The surface covered by the binder took in a β-strand and a helix of the target, a HIT domain-containing protein from Alteromonadaceae, and mixed hydrophobic with charged side chains. Every structure and binding outcome here was predicted by computation, not measured.

Target sequence: MSSPDHGFVLHPCLEADSVFVCRLALCQVRLSLDANYPWLLLIPELSNLKELHHMSHKQQQLLTKESQILATAIENCFEPDKLNIASLGNVVPQLHVHHIARYTSDLAWPAPVWGHSPAGVYNEEVLEKRIEHINQHILETRKGL

Starting 76-residue minibinder, the first lead: MFTEQVERTVRDADGEEMTIALHRRADGKLPTMSLVRESRAEAESVAAQVAGHPLIRATPYTDPDGRFRVRFELIA

On the target's strand, Phe20 met binder Gln5, Glu7, Thr19, Ala21 and His23. Along the target's helix, Glu132 and Gln136 hydrogen-bonded to the backbone of the binder's third strand. All substitutions were made in the binder, each time in the current lead.

The first variant changed Glu38 to Leu, in a loop where the glutamate rested against target Leu145. This was predicted to be strongly unfavorable for binding. No reliable complex emerged, suggesting that this site needed more than a hydrophobic match for the target leucine.

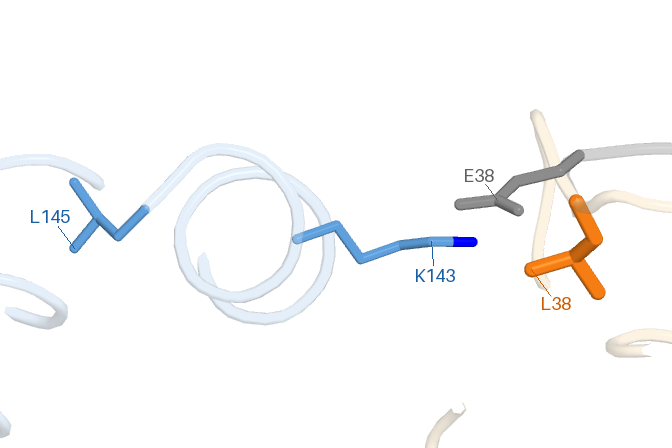
Glu38 to Leu near target Lys143 and Leu145, with the old side chain gray, the new one orange and target residues blue. Only one of the repeated predictions is pictured each time, with dashes for its possible hydrogen bonds; the text counts only contacts that most of the models share.

Next came Glu16 to Trp and Leu55 to Glu. Glu16, on the second strand, formed a salt bridge with target Arg142, while loop residue Leu55 had no steady contact. The variant was predicted to perform better and became the current lead. Trp16 lay against Arg142, as aromatic rings often do with arginine, and binder Met18 gained target Cys22, Asn135 and Ile138. That extra packing may have helped, though neither substitution was tested alone.

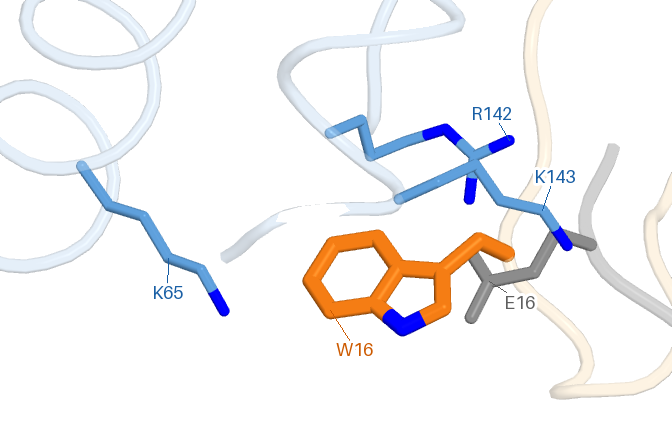
Glu16 to Trp with target Lys65, Arg142 and Lys143.

Trp16 to Glu was paired with Val36 to Lys, replacing the ring beside target Arg142 and a third-strand valine against target Gln136. For binding, the pair was modelled as very harmful. Both new residues formed salt bridges, to target Arg142 and Glu140 respectively, but the packing at position 36 and binder Met18's recent gains disappeared. Exposed charge pairs apparently could not compensate.

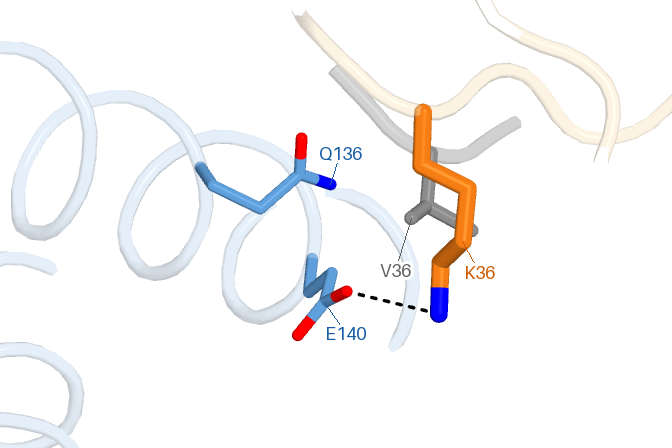
Val36 to Lys with target Gln136 and Glu140.

Leu35 to Tyr, Val36 to Thr and Glu38 to Gln altered residues that contacted the target at Asn135 and Gln136, at Gln136, and through a Lys143 salt bridge, respectively. The combination was computed to be highly unfavorable. Tyr35 also reached target Glu132, but Thr36 kept only its backbone hydrogen bond and Gln38 lost the salt bridge. Binder Thr19's backbone bond to target Arg23 vanished too, so several losses may have contributed.

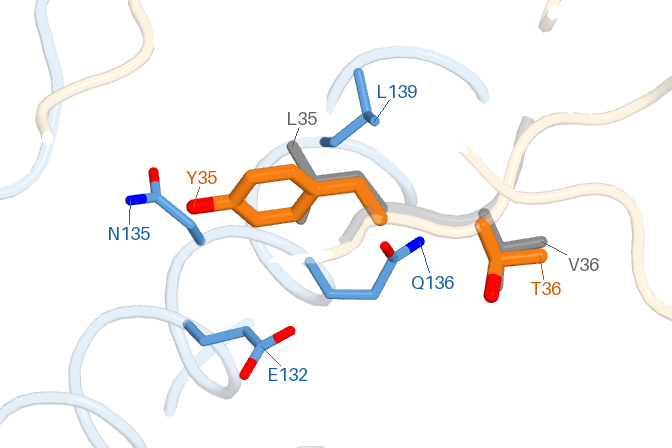
Leu35 to Tyr and Val36 to Thr with target Glu132, Asn135, Gln136 and Leu139.

On the second strand, Glu17 to Tyr, Ile20 to Thr and Ala21 to Ile came together. Glu17 grazed target Arg23, Ile20 grazed target Phe20, Val21 and Asn135, and Ala21 sat against Phe20. The variant was predicted to perform far worse than the current lead. It had no dependable pose, and crowding at position 21 was one possible cause.

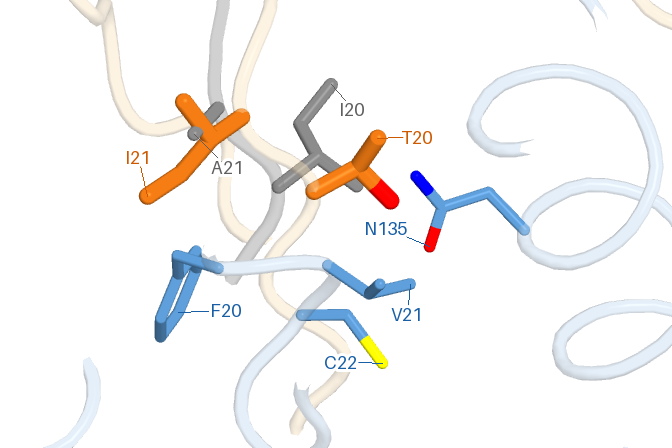
Ile20 to Thr and Ala21 to Ile with target Phe20, Val21, Cys22 and Asn135.

Ile20 to Asp was combined with Thr32 to Tyr and Glu42 to Asp. Ile20 made only glancing contacts, Thr32's backbone bonded to target Glu128, and helical Glu42 paired with target Lys143. The set was predicted to be severely harmful to binding. Its docking was uncertain, though a charge near the target's hydrophobic strand could have been costly.

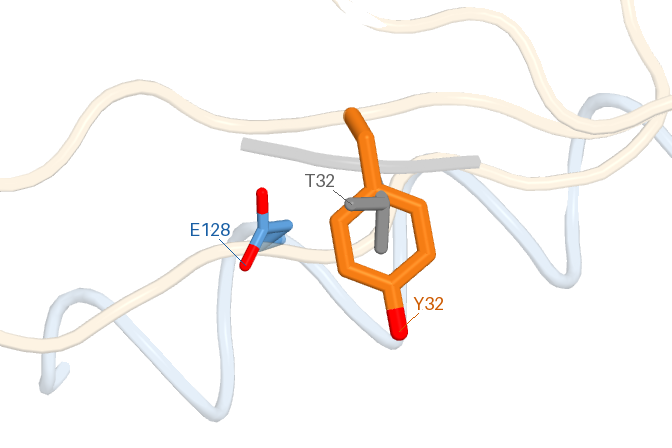
Thr32 to Tyr, overlaid on the earlier design's pose, with target Glu128.

Pro64 to Glu changed a loop residue with no steady target contact. It was computed to be favorable for binding and was carried forward. Glu64 made no steady contact either, so the interface did not explain the gain.

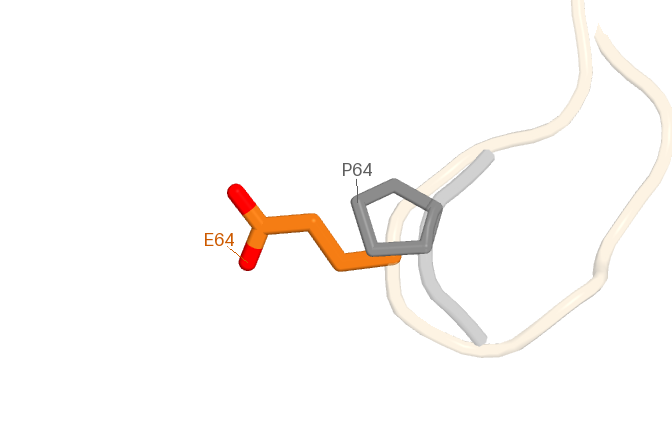
Pro64 to Glu, with no target residue close enough to draw.

Leu35 to Val and Glu38 to Ala shortened side chains that touched target Asn135 and Gln136, and Lys143, respectively. In the modelling, this variant performed much worse than the current lead. It found no convincing placement, perhaps because it gave up both reach and charge along the target's helix.

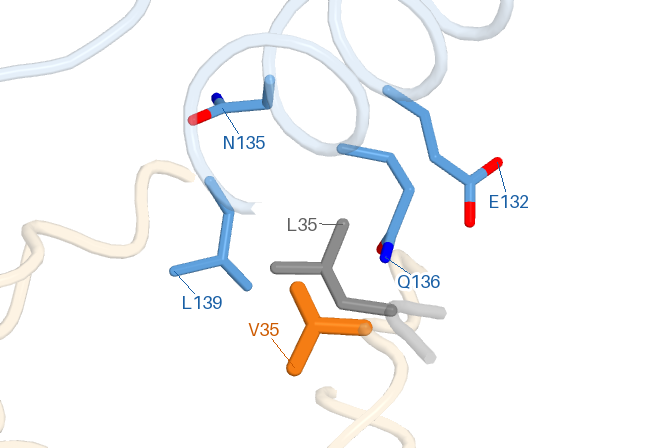
Leu35 to Val with target Glu132, Asn135, Gln136 and Leu139.

Met1 to Phe, Trp16 to Phe and Val36 to Ile followed. On the target, Met1 touched Tyr122, Glu124 and Leu127, Trp16 touched Leu24 and Arg142, and Val36 touched Gln136. Together they were predicted to be harmful. Phe1 kept Tyr122 but traded its other partners for target Leu33 and Val121, Phe16 lost Leu24, and Ile36 behaved like valine. The new rings may have fitted less well.

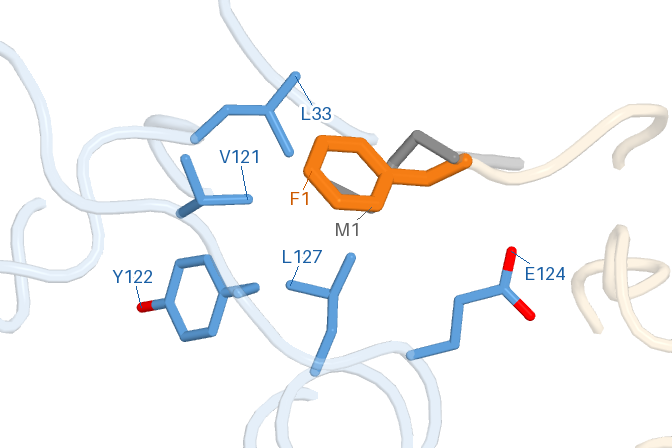
Met1 to Phe with target Leu33, Val121, Tyr122, Glu124 and Leu127.

Thr19 to Glu accompanied Glu42 to Ser. Thr19 lay against target Arg23, the two backbones hydrogen-bonded, and Glu42 paired with target Lys143. The pair was computed to be very unfavorable for binding, and no trustworthy pose resulted. Losing either the strand-favoring threonine or the salt bridge could have been responsible.

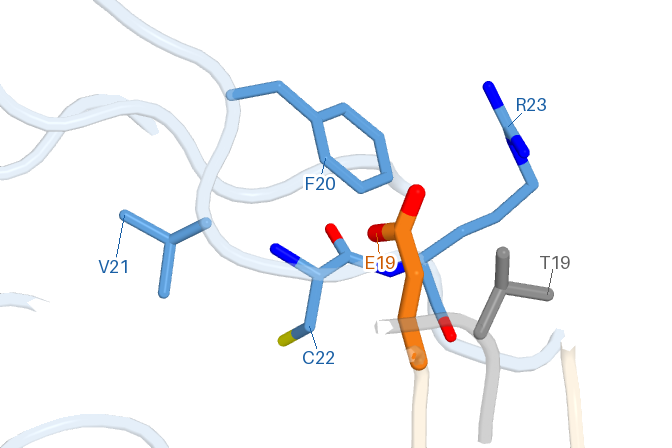
Thr19 to Glu, overlaid on the earlier design's pose, with target Phe20, Val21, Cys22 and Arg23.

Thr19 to Val, Glu38 to Asp and Glu42 to Tyr revisited the binder's partners for target Arg23 and Lys143. The variant was predicted to perform far below the current lead. Val19 touched target Phe20 and Arg23 but lost the backbone bond, Asp38 kept its salt bridge, and Tyr42 only brushed Lys143. Valine's threonine-like shape was apparently not enough to preserve the interface in this combination.

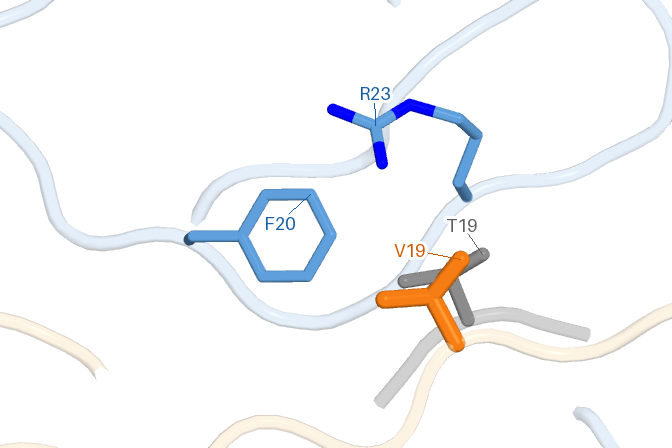
Thr19 to Val with target Phe20 and Arg23.

Glu7 to Asp, Met18 to Leu and Leu35 to Met each kept the chemical class. On the target, Glu7 contacted Phe20 and Arg23, Met18 contacted Cys22, Asn135 and Ile138, and Leu35 contacted Asn135 and Gln136. For binding, the trio was modelled as very harmful. No reliable complex formed, suggesting that exact length or shape mattered at one or more of these sites.

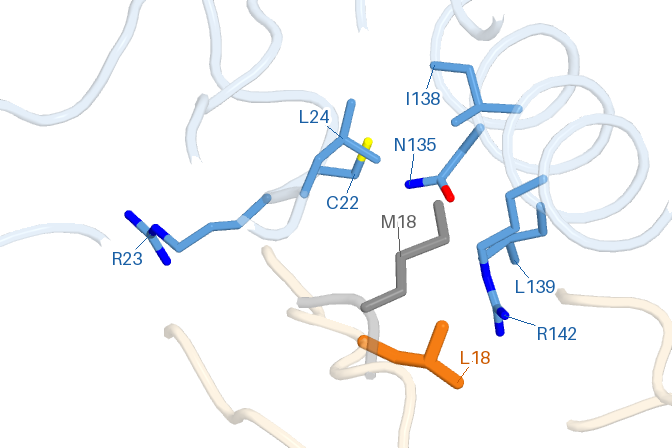
Met18 to Leu with target Cys22, Arg23, Leu24, Asn135, Ile138, Leu139 and Arg142.

Leu30 to Arg changed a loop residue without steady contacts, while Arg37 to Tyr changed a third-strand residue resting on target Leu139. The pair was predicted to be favorable, and both were kept. Arg30 found no steady partner, and Tyr37 retained Leu139. A ring plausibly suited that leucine better than a charged chain, though its contribution was not isolated.

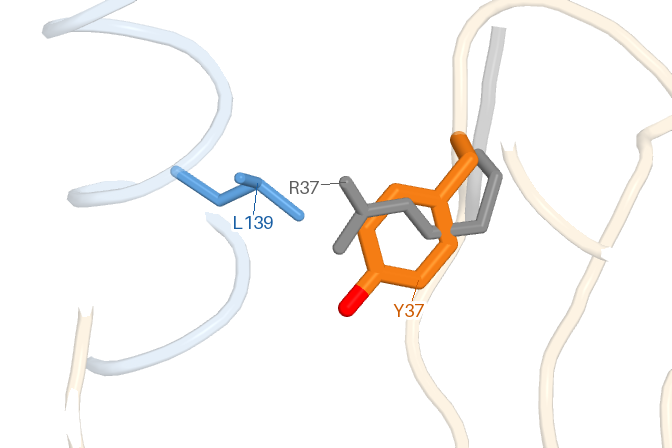
Arg37 to Tyr with target Leu139.

Arg8 to Leu, Ile20 to His and Thr62 to Val were all strand substitutions. Of the old residues, only Ile20 lightly touched the target, at Phe20, Val21 and Asn135. The variant was computed to outperform the current lead and replaced it. His20 hydrogen-bonded to target Asn135 and binder Met18 gained target Leu24, although Trp16 left target Arg142. The new hydrogen bond may have helped, but the other substitutions could have acted through the fold.

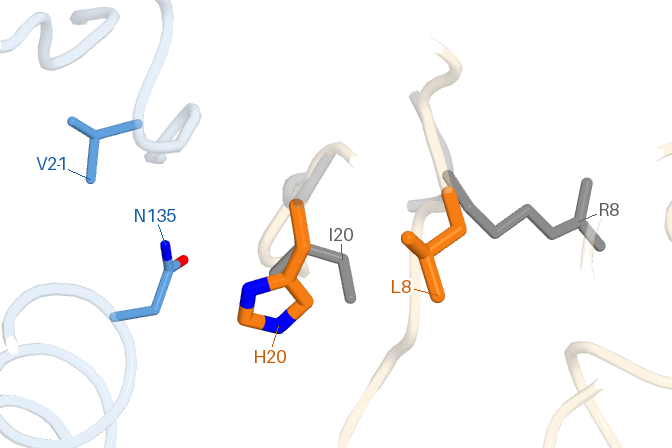
Ile20 to His and Arg8 to Leu with target Val21 and Asn135.

His23 to Tyr replaced a second-strand residue that lay against target Phe20 and hydrogen-bonded to its backbone. For binding, this was predicted to be harmful. Tyr23 kept both interactions and added target Ile131, but binder Asp27 lost its backbone bond to target Glu124. The larger ring may have displaced the adjoining loop.

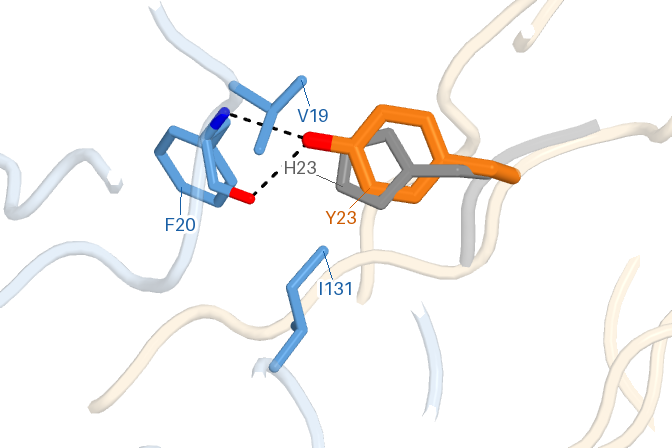
His23 to Tyr with target Val19, Phe20 and Ile131.

Thr19 to Tyr and Tyr37 to Gln changed the residues against target Arg23 and Leu139. The combination was computed to be strongly unfavorable. Tyr19 preserved threonine's contacts, whereas Gln37 scarcely reached Leu139, making lost hydrophobic cover a plausible explanation.

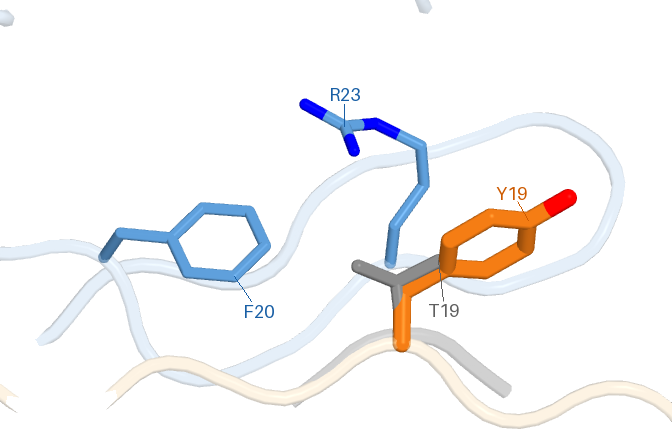
Thr19 to Tyr with target Phe20 and Arg23.

Glu7 to Trp and Lys29 to His replaced a first-strand salt bridge to target Arg23 and a glancing loop contact with target Glu125. The variant was predicted to perform worse than the current lead. Trp7 only skimmed target Phe20 and Arg23, and His29 skimmed target Glu128, so the salt bridge seemed to have been traded for little.

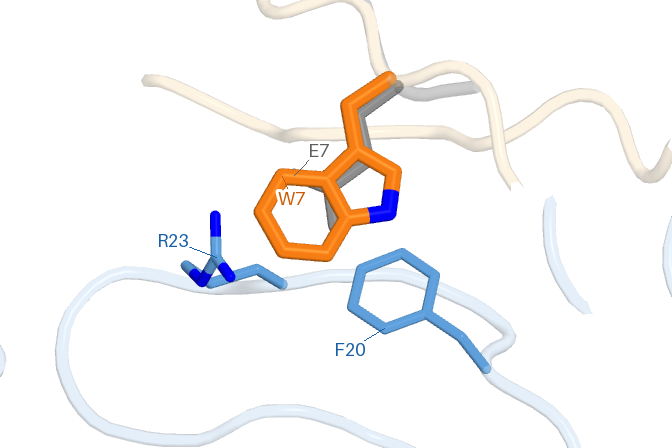
Glu7 to Trp with target Phe20 and Arg23.

Glu17 to His and Ala21 to Met altered a light contact with target Arg23 and the small side chain against target Phe20. The pair was modelled as very harmful to binding. Both new residues kept those contacts, but binder Gln5 lost target Phe20 and binder Met1 lost target Tyr122. As with isoleucine earlier, bulk at position 21 may have disturbed the fit, although position 17 changed both times.

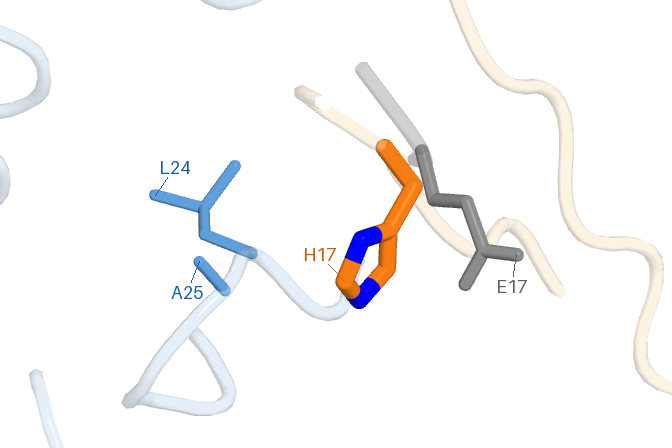
Glu17 to His with target Leu24 and Ala25.

The best design was the variant that introduced His20, and it carried Leu8, Trp16, His20, Arg30, Tyr37, Glu55, Val62 and Glu64. It was predicted to bind far better than the start, with a confidently modelled interface.

Final sequence: MFTEQVELTVRDADGWEMTHALHRRADGKRPTMSLVYESRAEAESVAAQVAGHPEIRATPYVDEDGRFRVRFELIA

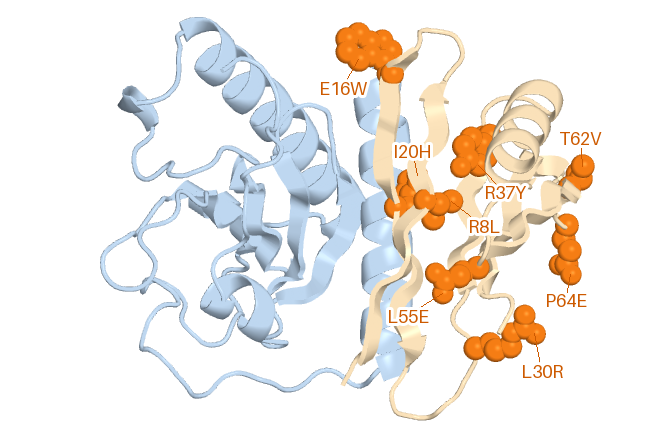
The final complex, with the target pale blue, the binder pale orange and side chains differing from the start as orange spheres.

The predictions favored a binder whose second and third strands carried the interface, though most positions were tested only in combination. Around target Phe20, they favored small Ala21 and compact His23. Target Arg23 suited Thr19, with its backbone hydrogen bond, and acidic Glu7. Flexible, hydrophobic Met18 covered target Cys22, Leu24, Ile138 and Leu139, while His20 offered a hydrogen bond to target Asn135. Along the target's helix, the preferred side chains were hydrophobic Met1 and Phe2 near Leu127, aliphatic Leu35 and Val36 at Gln136, aromatic Tyr37 at Leu139, and acidic Glu42 at Lys143. Binder Glu38 was also best retained, although it made no steady contact in the final model. The predictions argued against adding bulk beside target Phe20, removing the acids near target Arg23 and Lys143, and swapping hydrophobic packing for polar or charged groups.